Side-chain swaps in a minibinder against an HxlR family regulator

The target, an HxlR family transcriptional regulator from Deinococci: MHPAPPAFCPVYRAIGVLQEKWVLHIVRALLDGEKGFNELARAVGGCNSATLTQRLEHLEALALIAKRTEDSQGKLARSVYSLTPAGRELQGVIDAIGNWAREHLDEAPHAPAPLA

The starting minibinder, 68 residues long: MTWAEIIRELKPQLDEMLEHAPDLAAEIDADDDDDDDDDDDDFPGYWGREEKIYIKILRALRRRLAAG

Folding the sequences together gives this model.
Amino acid sequence: MHPAPPAFCPVYRAIGVLQEKWVLHIVRALLDGEKGFNELARAVGGCNSATLTQRLEHLEALALIAKRTEDSQGKLARSVYSLTPAGRELQGVIDAIGNWAREHLDEAPHAPAPLA
Amino acid sequence: MTWAEIIRELKPQLDEMLEHAPDLAAEIDADDDDDDDDDDDDFPGYWGREEKIYIKILRALRRRLAAG
Repeated sequence: MHPAPPAFCPVYRAIGVLQEKWVLHIVRALLDGEKGFNELARAVGGCNSATLTQRLEHLEALALIAKRTEDSQGKLARSVYSLTPAGRELQGVIDAIGNWAREHLDEAPHAPAPLA
Repeated sequence: MTWAEIIRELKPQLDEMLEHAPDLAAEIDADDDDDDDDDDDDFPGYWGREEKIYIKILRALRRRLAAG
């Protein structure tokens, strides 16, 4: 029994999103808590503002993150991003891949340090 | 099917694929040069190099799904 062509496989589609540059970095930054755009830009590092915006819009369209607008008492509104419940489930996915890599690869990723 | 449902199904299927693919490590090593060699400037900080490893693993799994 073989799966349908890749375009219809949900797991295939999910992996396609996760393999895109910056996506895992954004998810990991938001696992620590909601962040404004400038906070995300600092956490991600080398990603320019236009690219970060495009990634966030893509993830929002997929309902992996949520955006809300904060009014800071008459100051300019700012966007605040957070993981949806679906987005938070990605922590287990990231952990599973990392654990496998550390067990099976000679050049495995280093375990990430806590952000706080 | 919503992305919430897809993501909940992803992890157990990922675990099964990783356990079921004993030659995956060799495939990832062979795939080391297939993509462009990325410069370190795209992935600053301690996580940048490690994110490439995650991406290689994800691409290998995706290829296995596409192949059947």

The site was largely helical, with a hydrophobic surface formed by target Val11, Ile15, Leu18, Val93 and Ile97. The binder laid helices 1 and 3 across it, set helix 2 against target Trp100, and reached target Lys21, His25 and Arg28 with a long acidic loop. All structures and binding effects here, however believable, were computed and not measured. Each step was made on the best design so far, the parent, and compared with it.

1. L58A/R59Q scored far below the starting design. In helix 3, Leu58 had rested on target Ile15, Leu18, Gln19 and Ile97, and Arg59 on target Gln19. The variant had no reliable pose. Alanine probably left a hydrophobic gap, although the two swaps were not separated.

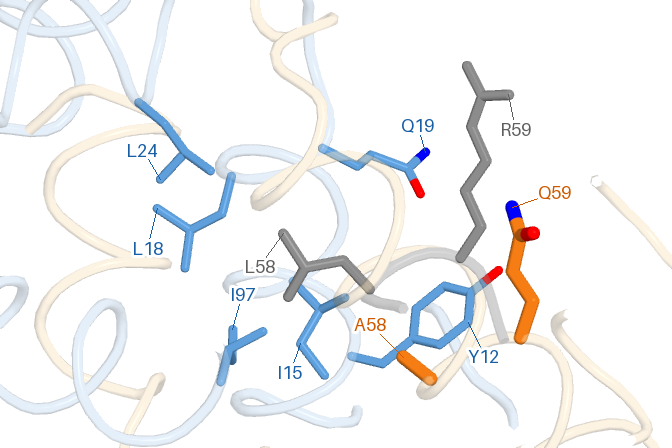
L58A/R59Q overlaid on the parent's pose, with old side chains gray, new ones orange, and target residues, including Ile15, Gln19 and Ile97, blue. In every panel, a dashed line is a polar contact in that particular model; the text goes by what most predictions agree on, which may be fewer bonds.

2. W3M/D41E/W47F/E51M scored above the parent and replaced it. Binder Met51 gave up glutamate's hydrogen bond to the target Trp22 backbone and lay against Leu24, His25 and Arg28, perhaps a better setting for an uncharged chain. Binder Met3 met target Leu62 and Leu64, Phe47 met target Arg28 and Ala29, and loop position 41 still had no steady partner. No single swap could be credited.

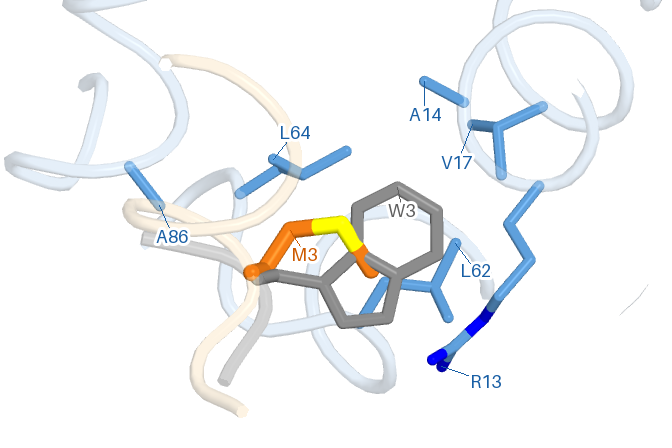
W3M near target Arg13, Ala14, Leu62 and Leu64.

3. F47W/Y54D came in below the parent. Tyr54 in helix 3 had spanned target Ile94, Ile97, Gly98 and Pro109, whereas aspartate reached only Ile97. A short, charged chain seemed ill suited to that nonpolar patch, though binder Trp47 also lost target Ala29.

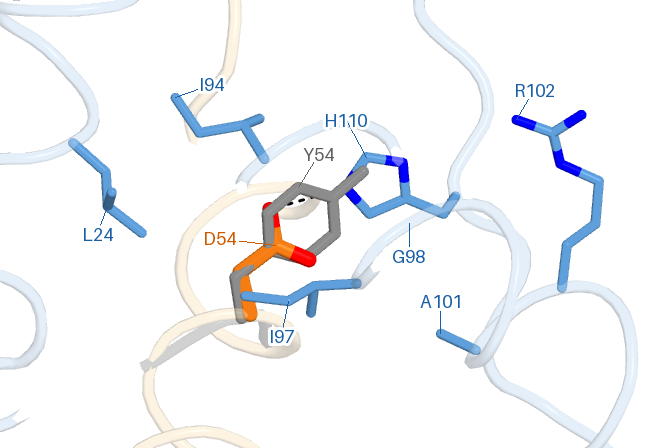
Y54D beside target Ile94, Ile97 and Gly98.

4. I6M/I7M scored about level with the parent and was not kept. In helix 1, Met6 added target Arg13 to Pro10, while Met7 kept target Leu90 and traded Glu89 for Ala14 and Leu64. Other hydrophobic chains apparently served as well here.

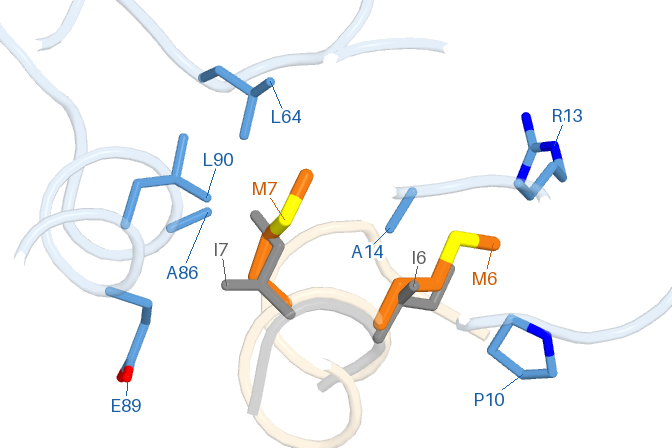
I6M/I7M with target Pro10, Arg13, Leu64 and Leu90.

5. I7Y/L24W/D39W/Y54V fell far below the parent, and no dependable pose emerged. Bulky rings replaced binder Ile7, which had touched target Glu89 and Leu90, binder Leu24, beside target Trp100, and binder Asp39, salt-bridged to target Lys21. Crowding, the lost charge or removal of the binder's Tyr54 ring could each have contributed.

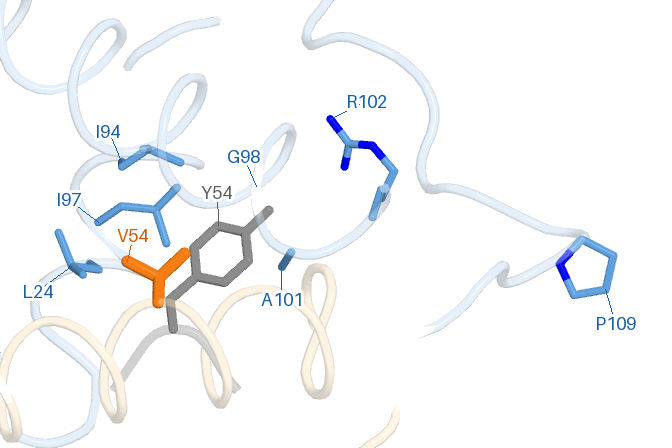
Y54V near target Ile94, Ile97 and Pro109.

6. K11S/G45Q/M51Q/R59E scored far below the parent and could not be placed with confidence. Binder Gly45 had made a backbone hydrogen bond with target Val44, possibly helped by glycine's flexibility. The other swaps shortened Lys11 beside target Val93, made Met51 polar beside target Leu24, and reversed the charge facing target Gln19.

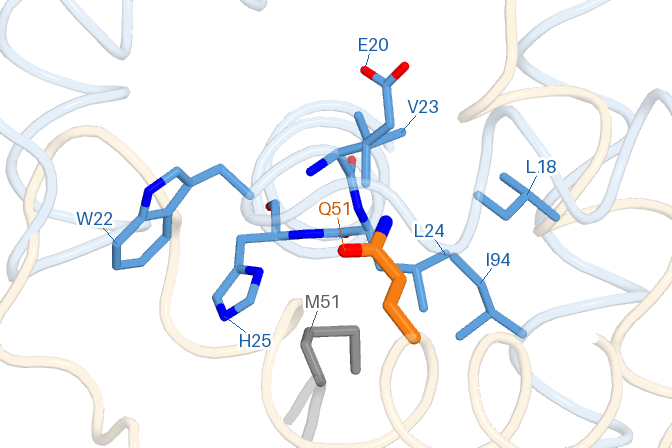
M51Q overlaid on the parent's pose, near target Trp22, Leu24 and His25.

7. R8G/L10A/L24Q/A25V landed far below the parent, without a convincing pose. Leu10 had covered target Val11, Ala14 and Val93, while binder Leu24 and Ala25 had met target Trp100. Lost hydrophobic surface was a plausible cause, and glycine at position 8 may also have loosened helix 1.

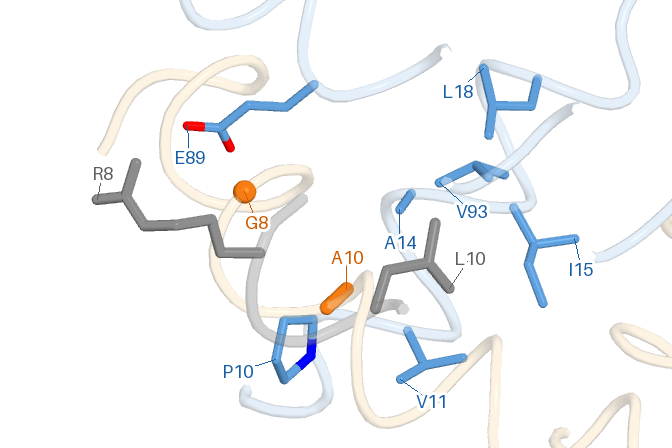
R8G/L10A with target Val11, Ala14, Glu89 and Val93.

8. With E9D/L14R/F47I/I55L, the design scored far below the parent and its placement was uncertain. Leu14 in helix 1 had sat on target Val93 and Ile97, where arginine's charge would be costly to bury. That made it the likeliest cause, the other swaps being chemically milder.

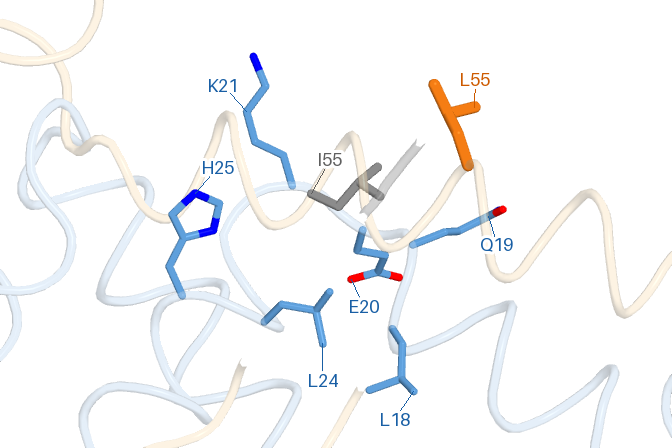
I55L overlaid on the parent's pose, beside target Gln19 and Leu24.

9. L10I/L18E/I55L/L65M scored below the parent. Binder Ile10 exchanged target Val11 and Ala14 for Ile15. Binder Glu18 hydrogen-bonded to target His104 but sat near the like charge of Glu103. These changes may have outweighed the added contacts of Leu55 with target Leu24 and Met65 with target Ile15.

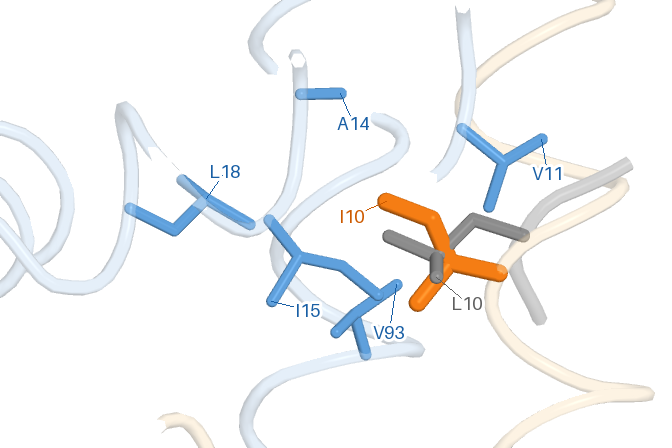
L10I among target Val11, Ala14, Ile15 and Val93.

10. D42E/F47W/L58E/R62K dropped far below the parent, leaving no trustworthy pose. Glutamate put a charge where binder Leu58 had met target Ile15, Leu18 and Ile97, probably the main penalty. Binder Arg62, which had hydrogen-bonded to target Tyr12, was lost as well.

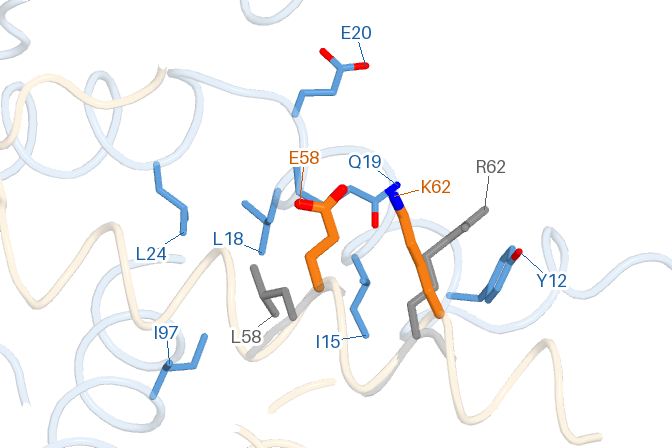
L58E/R62K overlaid on the parent's pose, with target Tyr12, Ile15, Leu18 and Ile97.

11. I7L/L10V/L58F/L61A scored far below the parent. Binder Phe58 kept leucine's partners and added target Gln19, Leu24 and Val93, while Val10 lost target Ala14 and Val93, and Leu7 lost target Glu89. The ring touched more but may have fitted less well, and the helix 1 swaps could have shared the cost.

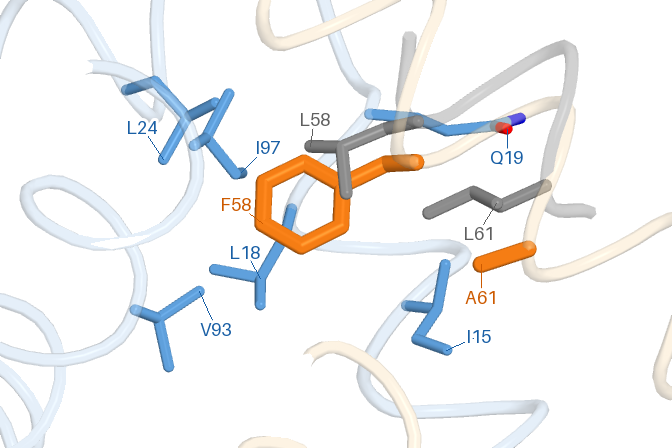
L58F/L61A near target Ile15, Leu18, Val93 and Ile97.

12. L14R/L58F finished far below the parent, with no reliable placement. Both binder leucines had touched target Ile97, from helices 1 and 3. Each swap had appeared in an earlier losing set, suggesting that this patch disfavored added charge or bulk, though neither was tried alone.

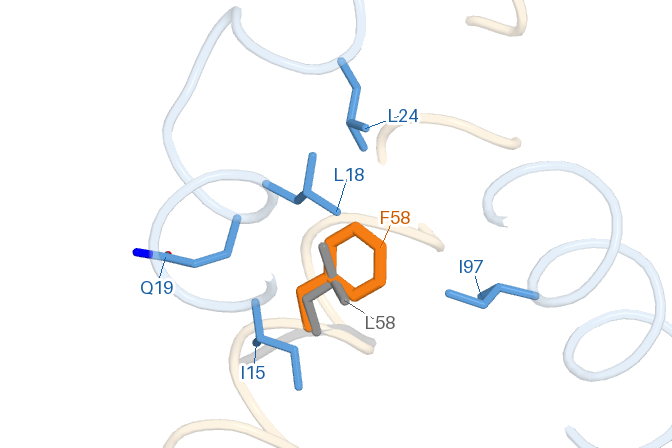
L58F beside target Ile15, Leu18 and Ile97.

13. Y46F/L65Q scored far below the parent. Binder Tyr46 had only grazed target Ala43, and phenylalanine found no steady partner. Near the end of helix 3, Gln65 kept target Tyr12 but lost Val11. A polar amide may have suited that surface poorly, although an effect on the loop remained possible.

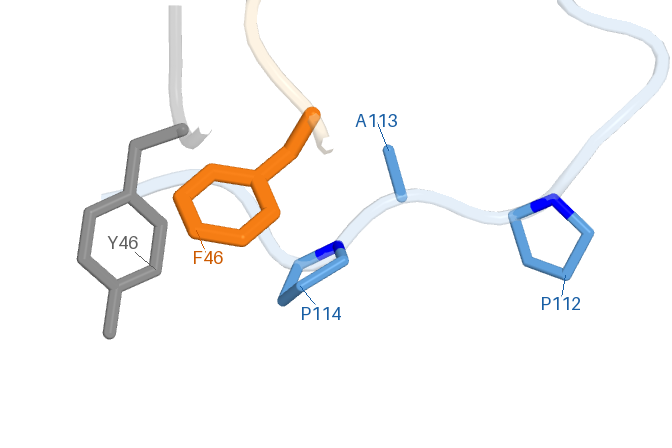
Y46F with target Pro112, Ala113 and Pro114.

14. D39E/L65F roughly tied with the parent, which stayed. Binder Glu39 lost the salt bridge to target Lys21, and Phe65 held target Tyr12 without Val11. Neither lost contact therefore looked essential, and position 65 may have depended more on being hydrophobic.

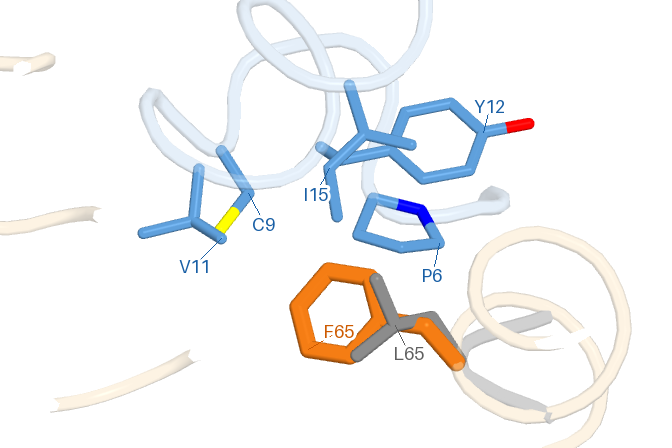
L65F near target Val11, Tyr12 and Ile15.

15. D15E/F43Y scored above the parent and was carried forward. In helix 1, the longer Glu15 settled against target Ala96, which aspartate had only brushed, while Tyr43 in the loop made no lasting contact. Binder Leu14 also gained target Ile15. Glutamate's reach and greater helix preference may have helped, but its effect was not isolated.

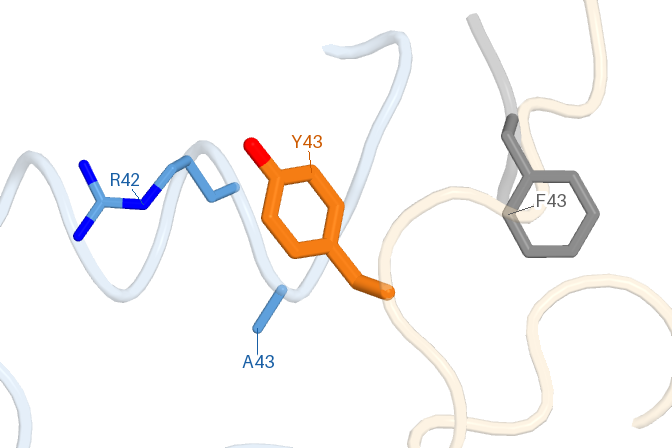
F43Y in superposed binders, with target Arg42 and Ala43.

16. F47W/R59P ended far below the parent. Binder Arg59 had hydrogen-bonded to both the backbone and side chain of target Gln19, which proline scarcely reached. Proline may also have distorted helix 3. Position 47 met target Arg28 with either ring, making it the less likely cause.

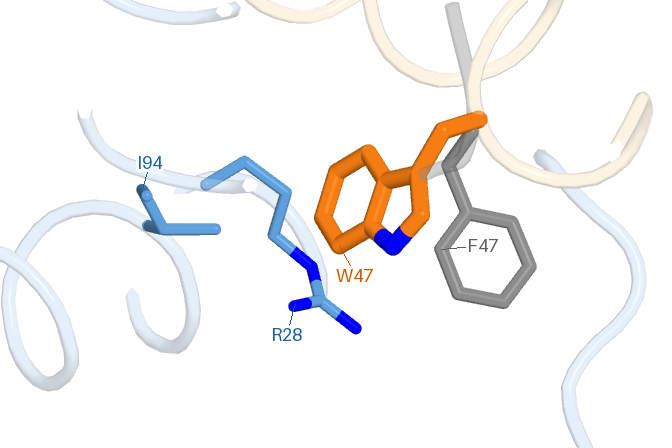
F47W with target Arg28 and Ile94.

17. M1Q/D32E scored above the parent and was kept. Binder Gln1 only skimmed target Pro10, where methionine had packed, and Glu32 in the loop approached the like charge of target Glu107. Binder Phe47 regained target Ala29, but the contacts did not readily explain the gain.

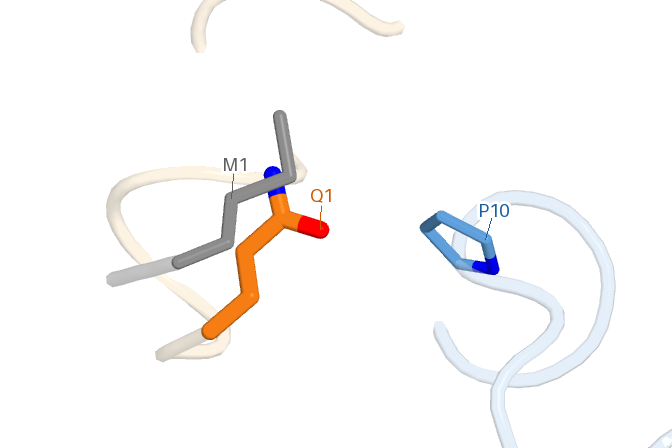
M1Q beside target Pro10.

The best design came from step 17. It carried M1Q/W3M/D15E/D32E/D41E/F43Y/W47F/E51M, scored far above the start and had a confidently predicted interface.

Its sequence: QTMAEIIRELKPQLEEMLEHAPDLAAEIDADEDDDDDDDDEDYPGYFGREMKIYIKILRALRRRLAAG

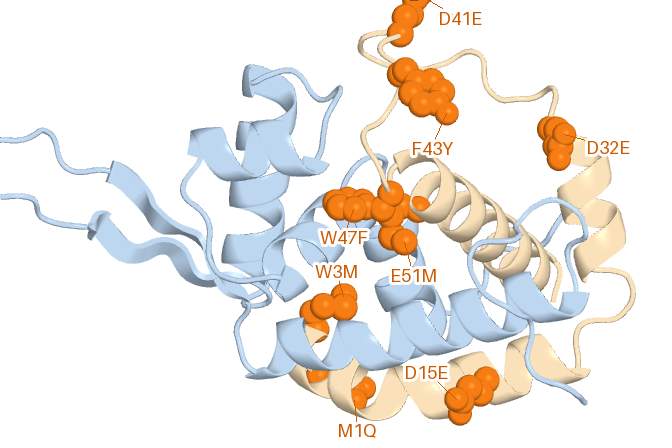
The final complex, with the target pale blue, the binder pale orange and side chains that differ from the start as orange spheres.

The predictions favored a hydrophobic face built from binder Leu10, Leu14 and Leu58 over target Val11, Ile15, Leu18, Val93 and Ile97. Around it, they favored aromatic Tyr54 against target Ile94 and Gly98, Arg59 hydrogen-bonded to target Gln19, and a hydrophobic residue 65 on target Tyr12. Binder Leu18, Leu24 and Ala25 gave target Trp100 nonpolar cover. Met51 near target His25 and Glu15 on target Ala96 belonged to improving sets, while binder positions 6 and 7 tolerated methionine.

Because swaps always came in groups, these preferences were inferences. For predicted binding, the changes to avoid were charge at binder positions 14, 54 or 58, a smaller chain at 10, a much smaller or larger one at 58, a polar one at 65, and replacement of Arg59. Extra contacts alone did not ensure a higher score.